Interviewer: The target is a type II toxin-antitoxin system VapC family toxin from Pyrococcus kukulkanii: MYDVNVFIYWLTSHPEFGKKAKMWIKRMERGGEYITSSLTLYEVAVIISGLVNKSLRDREFLEKTLTPLLEIQNLRIEPLLKQDFVNALSIAKKYKLDLEDSLHLSRGN

The starting minibinder is: QLIYMLTRNKDAADELRPLVDRAFERVPSLSPRDVERELLRVFNEDGMRVKSVEARRGEAKNGNPMFDINLTYEDGSRRFLILLLVPKPQ

The predicted pose of the binder on its target:
Amino acid sequence: MYDVNVFIYWLTSHPEFGKKAKMWIKRMERGGEYITSSLTLYEVAVIISGLVNKSLRDREFLEKTLTPLLEIQNLRIEPLLKQDFVNALSIAKKYKLDLEDSLHLSRGN
Amino acid sequence: QLIYMLTRNKDAADELRPLVDRAFERVPSLSPRDVERELLRVFNEDGMRVKSVEARRGEAKNGNPMFDINLTYEDGSRRFLILLLVPKPQ
């Protein structure tokens, strides 16, 4: 959800927000179980791919992007389910949001 | 300018950040050759014992400069970085 930006800032070592993002990641690893979706993983990879002009087939790029995400301790990654899309369509209509934002909201409910 | 840095080891990124920033403040041009020399100079000023730096220039879709950086240390170990240079707003 809003964790997409945290992951991006962390993975790119963002010059302004990277340290805060790293702090949130370490808190996640020390705290209780945190949940994100496989949508988040895909979105992070797509956004960074566009940012650095790398193909999603580039093995080294994927290693820099996805492997660190998959290694975060205490992070649970959940699949997208049919019901999430059903809920997202209702949310998109009600709040006039695009599908990606609506899917994030449907998972948070 | 702002520099985004992708590397596998995120703790290493914190160590490298100030050095990379310094190198790009000093570099006379963004040619791969000048980037290689300045990164090598700055890393070794810091005592990192880097044997070589290979830089390959690319560009983001919006034209911002980008570099694939391969570091080879004196002990033979290697590190790969992707750097994206973004102009600061005025």

Designer: Every structure and binding outcome here is predicted from models of the two proteins together, not measured.

Interviewer: What do L6I and F80S do in the first trial?

Designer: Computed binding goes up sharply. The starting design has no reliable placement, whereas now Ile6, on the binder's first strand, nestles against target Thr12, Val52 and Lys64. Ser80, on the fourth strand, hydrogen-bonds to that same lysine. Either swap could be responsible, and both enter the parent, the best design so far.

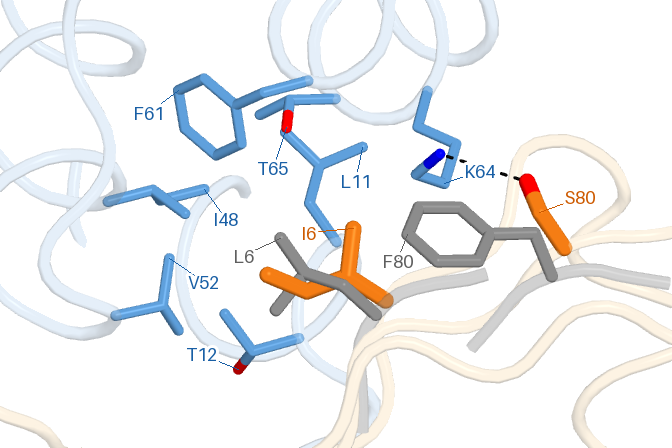
L6I and F80S near target Thr12, Val52 and Lys64, with old side chains gray, new ones orange and target residues blue. The close-ups each come from a single predicted structure, whose polar contacts are dashed; the text follows the consensus of the predictions, so the two can differ.

Interviewer: How about Y4F with E59Q?

Designer: The pair scores about level with the parent, which stays. Phe4 still lies against target Thr12, His14, Pro15 and Leu51, but lacks tyrosine's hydroxyl for bonding to His14. Gln59 retains a backbone hydrogen bond to target Asn53, which needs no particular side chain.

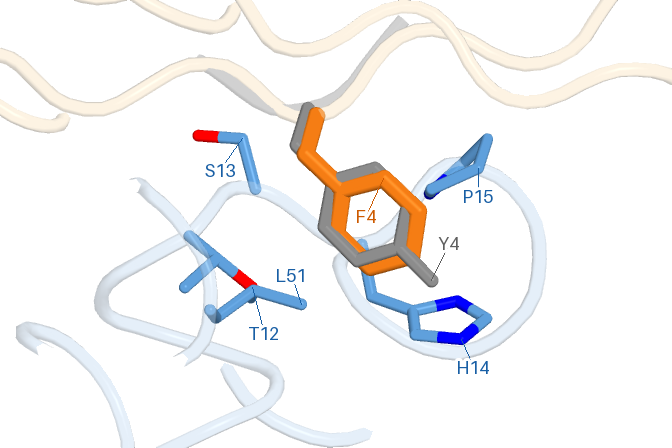
Y4F beside target Thr12, His14, Pro15 and Leu51.

Interviewer: And M66L, on the third strand?

Designer: The prediction hardly moves, so Met66 stays. Leucine keeps methionine's contact with target Val52 and gives up Lys54, which binder Ile82 picks up, perhaps compensating.

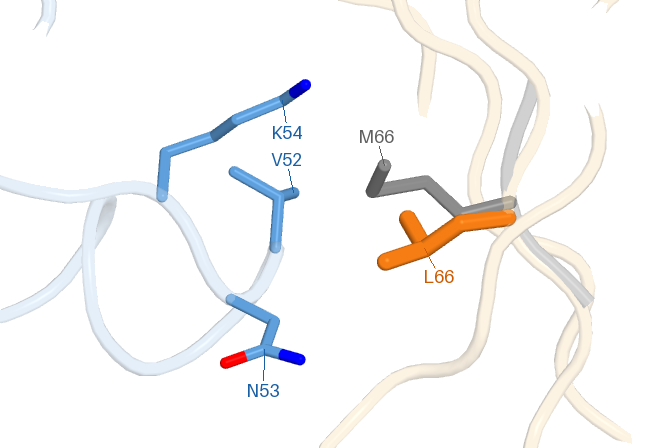
M66L beside target Val52, Asn53 and Lys54.

Interviewer: What comes of L2T and R8K?

Designer: They come out far behind in the prediction and are dropped. Thr2 still touches target Pro15. In the binder's loop, Arg8 forms a salt bridge with target Glu63 and rests on Lys64 and Thr67, while the shorter lysine keeps only Thr67. Binder Met5 also loses its backbone bonds to target Ser13, and Asp11 its salt bridge to target Lys26, so the disturbance spreads.

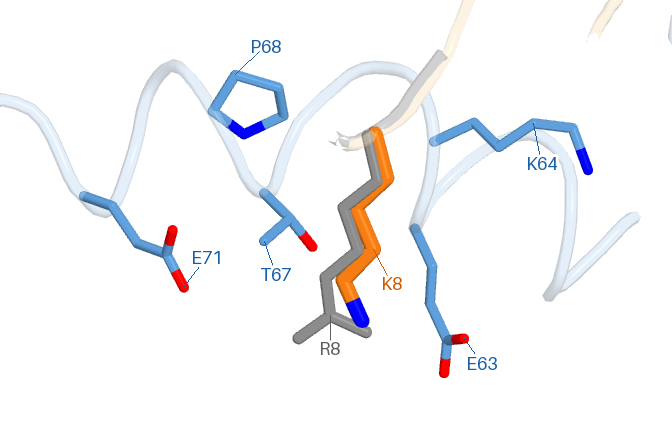
R8K near target Glu63, Lys64 and Thr67.

Interviewer: What about M5G with D11N?

Designer: That variant is much less likely to bind, by the model, and has no dependable pose. In the parent, Met5 bonds backbone to backbone with target Thr12 and Ser13, and Asp11, on the first helix, pairs with target Lys22 and Lys26. Glycine may loosen the strand, and asparagine removes the charge. Neither is kept.

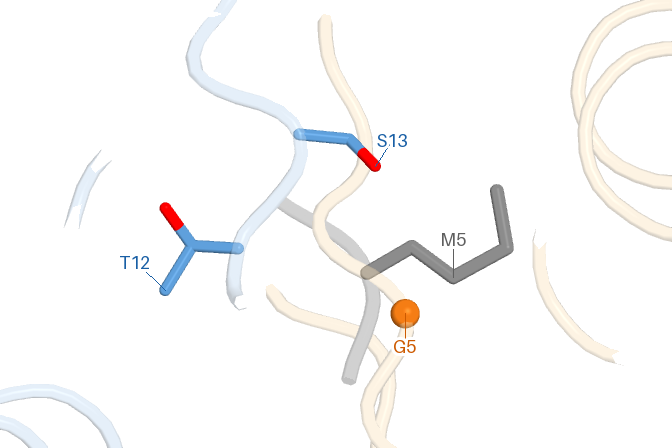
M5G beside target Thr12 and Ser13.

Interviewer: Where do K61Q and M66F land?

Designer: Far below the parent in the prediction, with no trustworthy placement. Binder Lys61 only grazes target Gly50 and Asn53, while Met66 sits against Val52 and Lys54. A rigid ring may fit poorly where leucine is tolerated, though K61Q could contribute. Both are discarded.

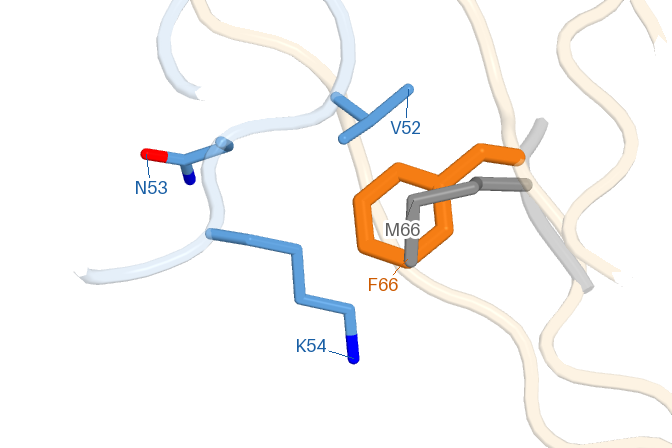
M66F near target Val52, Asn53 and Lys54.

Interviewer: And L2V with I6V?

Designer: Computed binding falls steeply, and the pose becomes uncertain. Valine is a carbon shorter than isoleucine and may underfill the space among target Thr12, Val52 and Lys64. Binder Leu2, which touches target Pro15, shrinks too, so the cause is unresolved. The parent stands.

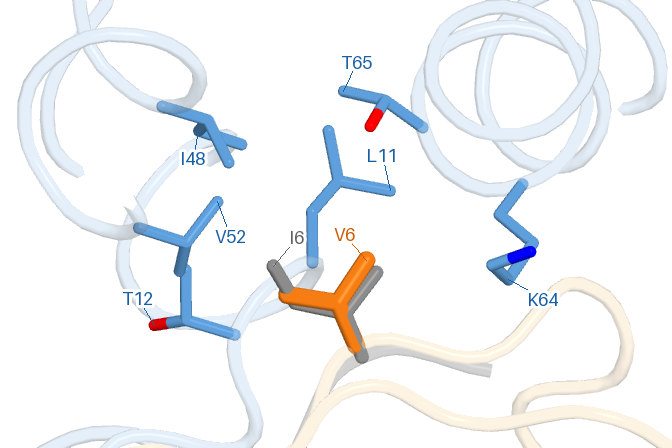
I6V among target Thr12, Val52 and Lys64.

Interviewer: What does K10R do?

Designer: It comes out ahead in the prediction and joins the parent. On the first helix, Lys10 already lies against target Trp10, Leu11 and Pro68 and bonds to Leu11's backbone. Arginine keeps all that and adds hydrogen bonds to Trp10's backbone and to Ser13. Its branched tip offers more donors, which probably explains the gain, even though binder Asp11 lets go of target Lys22.

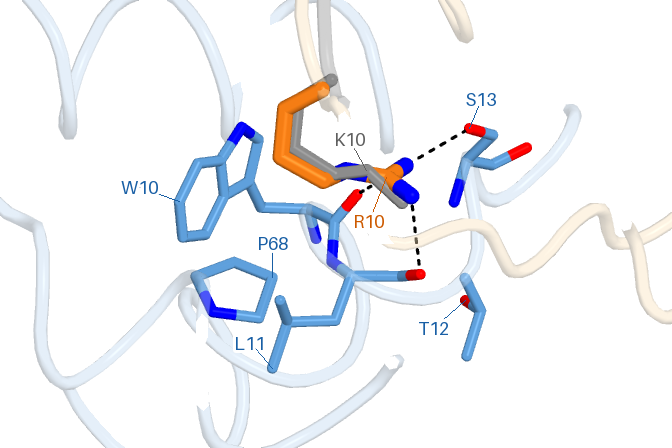
K10R beside target Trp10, Leu11, Ser13 and Pro68.

Interviewer: How do I6S and D11E fare?

Designer: They score far below the new parent, with no convincing pose, and are left behind. Serine puts a small polar group where Ile6 supplies nonpolar bulk. Glutamate preserves Asp11's charge, but its extra length might misalign the salt bridge to target Lys26.

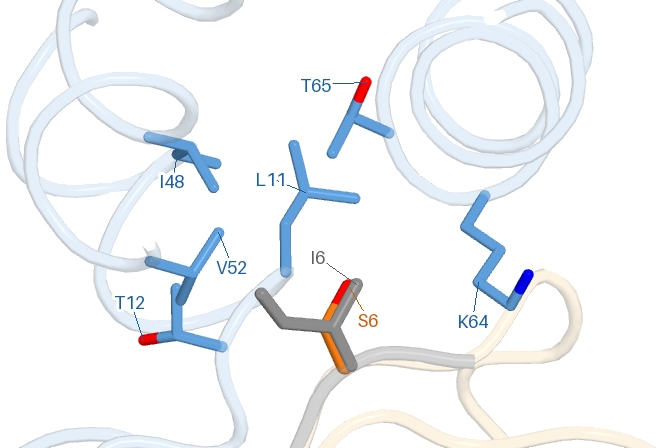
I6S, overlaid on the parent's pose, near target Thr12, Val52 and Lys64.

Interviewer: And R8N with D14R?

Designer: By the model, binding is far less likely, and the placement is unreliable. The parent's Arg8 pairs with target Glu63 and Glu71, and its Asp14 with target Lys22. Neutral asparagine cannot form those salt bridges, and Arg14 would put positive charge beside a lysine. Neither carries forward.

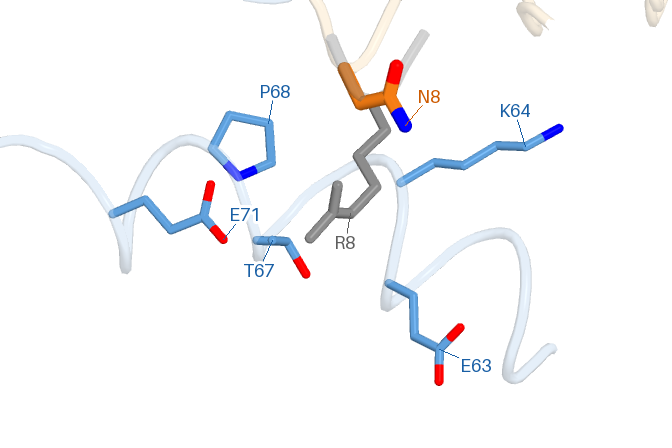
R8N near target Glu63, Thr67 and Glu71.

Interviewer: What happens with R10M and A60D?

Designer: Computed binding goes down, so the parent holds. Met10 still covers target Trp10, Leu11 and Pro68 but makes none of arginine's hydrogen bonds. Binder position 60 only brushes target Leu51 and Asn53 either way. That points toward the lost bonds, without clearing Asp60.

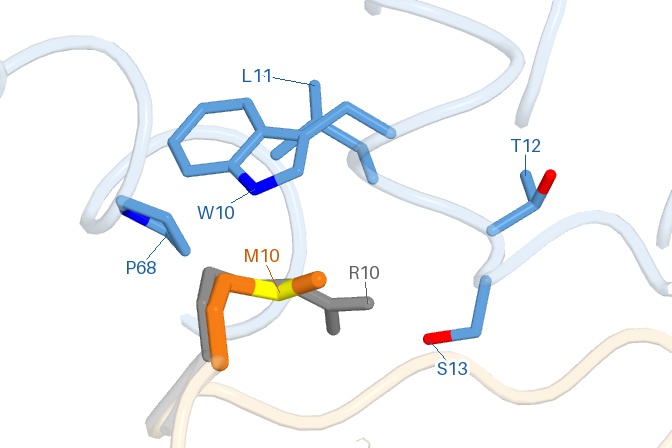
R10M beside target Trp10, Leu11, Ser13 and Pro68.

Interviewer: What about Y4M with I6A?

Designer: The prediction puts them far behind, without a credible pose, and both are dropped. Methionine removes the ring lying against target His14 and Pro15, and alanine strips most of the neighboring isoleucine's bulk. The first strand plausibly loses too much contact surface.

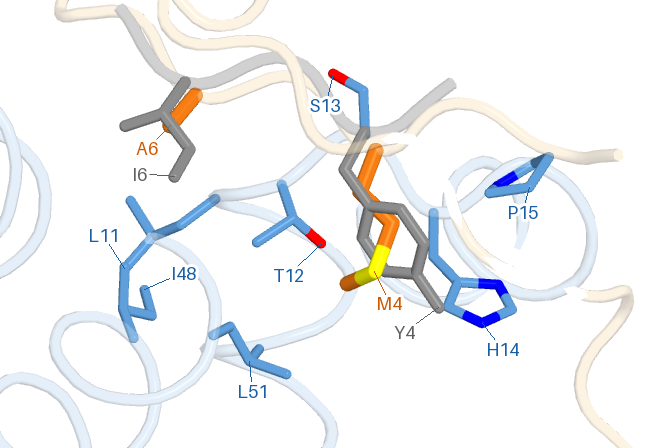
Y4M and I6A near target Thr12, His14, Pro15 and Leu51.

Interviewer: And Y4F alone?

Designer: It scores about the same as the parent and is not adopted. The ring stays on target Thr12, His14 and Pro15, while the His14 hydrogen bond and Leu51 contact disappear. The hydroxyl seems dispensable.

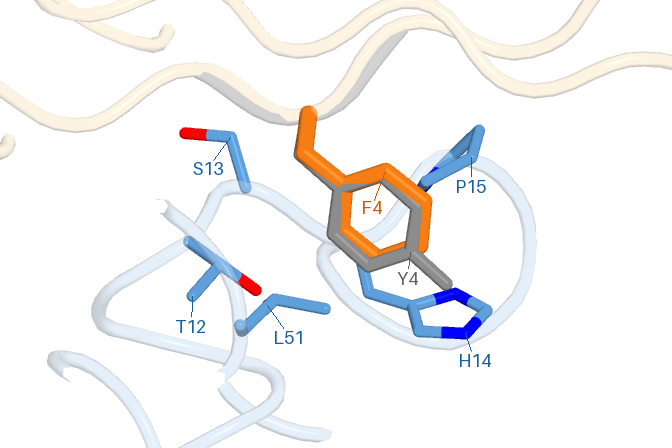
Y4F near target His14, Pro15 and Leu51.

Interviewer: How does M66Q with L81K turn out?

Designer: Computed binding drops a long way, so neither stays. Polar Gln66 merely skims target Val52, where methionine rests snugly. Lys81 gains a salt bridge to target Glu60, and binder Leu83 gains contacts, but binder Tyr4 and Ser80 lose their hydrogen bonds and Ile82 leaves Val52. The new charge pair apparently cannot offset this rearrangement.

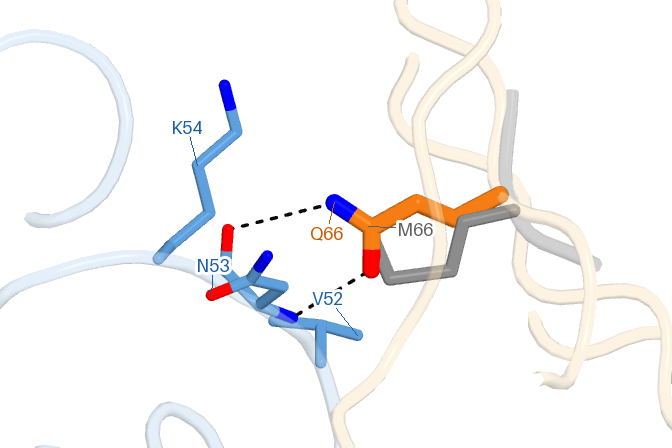
M66Q beside target Val52, Asn53 and Lys54.

Interviewer: What do R17K and A60G bring?

Designer: They score above the parent in the prediction, and both are kept. On the first helix, Lys17 leans on target Ser13, replacing arginine's hydrogen bond to its backbone. Gly60 makes little contact itself, but neighboring Lys61 now settles against target Leu51 and bonds to it backbone to backbone. Glycine's flexibility may allow that, though the swaps are not tested separately.

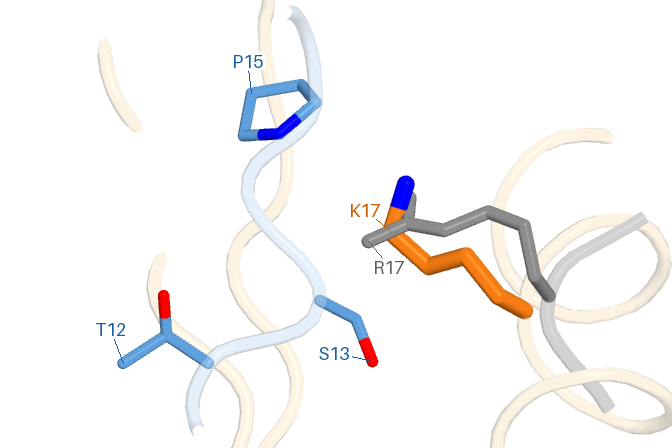
R17K near target Thr12, Ser13 and Pro15.

Interviewer: And Y4F on this parent?

Designer: Computed binding is essentially unchanged, and Tyr4 remains. This parent already lacks the hydrogen bond to target His14, and phenylalanine gives up only the Leu51 contact.

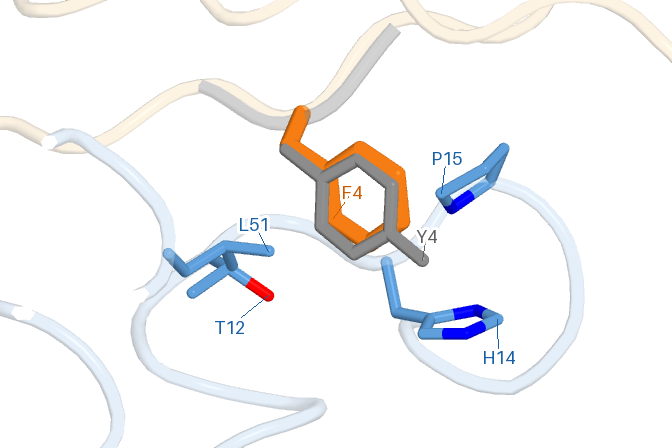
Y4F beside target Thr12, His14, Pro15 and Leu51.

Interviewer: What does L2R do?

Designer: It comes out roughly even in the prediction, so Leu2 stays. Arginine still touches target Pro15 and adds a salt bridge to Glu16. Water may compete for that pairing, leaving little benefit.

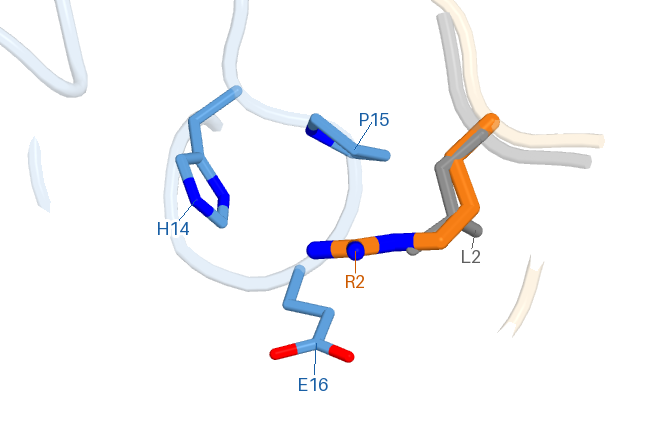
L2R near target His14, Pro15 and Glu16.

Interviewer: Which design is best overall?

Designer: The one carrying L6I, K10R, R17K, A60G and F80S, which has a confident modeled interface and is predicted far ahead of the start: QLIYMITRNRDAADELKPLVDRAFERVPSLSPRDVERELLRVFNEDGMRVKSVEARRGEGKNGNPMFDINLTYEDGSRRSLILLLVPKPQ

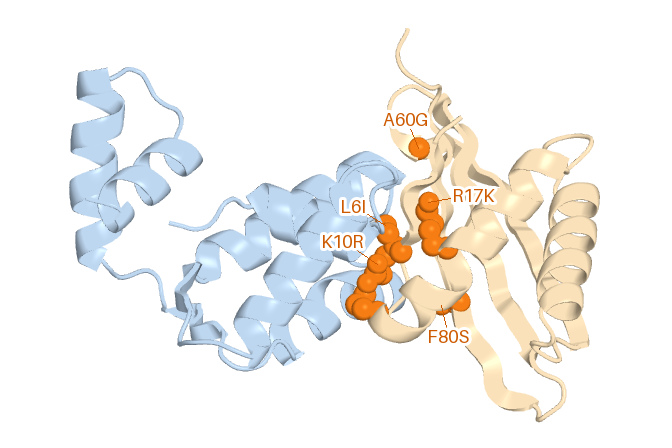
The final complex, with the target pale blue, the binder pale orange and side chains that differ from the start as orange spheres.

Interviewer: So what does this target want from a binder?

Designer: The predictions favor a first strand that bonds through its backbone to target Thr12 and Ser13, with an aromatic ring at binder position 4 and isoleucine at 6. They favor arginine at 10, combining packing with hydrogen bonds to target Trp10, Leu11 and Ser13. Complementary charges surround these, with binder Arg8 facing target Glu71, and binder Asp11, Asp14 and Asp68 facing target Lys26, Lys22 and Lys54.

Around target Leu51 through Lys54, the favored design has backbone bonds from binder Glu59 and Lys61, with glycine between them, and nonpolar side chains at 66, 82 and 84. Methionine or leucine serves at 66. Binder Ser80 bonds to target Lys64, and Lys17 touches target Ser13.

Avoid shrinking Ile6, putting glycine at 5, replacing Arg8, removing the helix's acidic charges, or placing phenylalanine or glutamine at 66. Those warnings all come from paired swaps, so individual blame remains uncertain. An extra salt bridge alone need not raise predicted binding.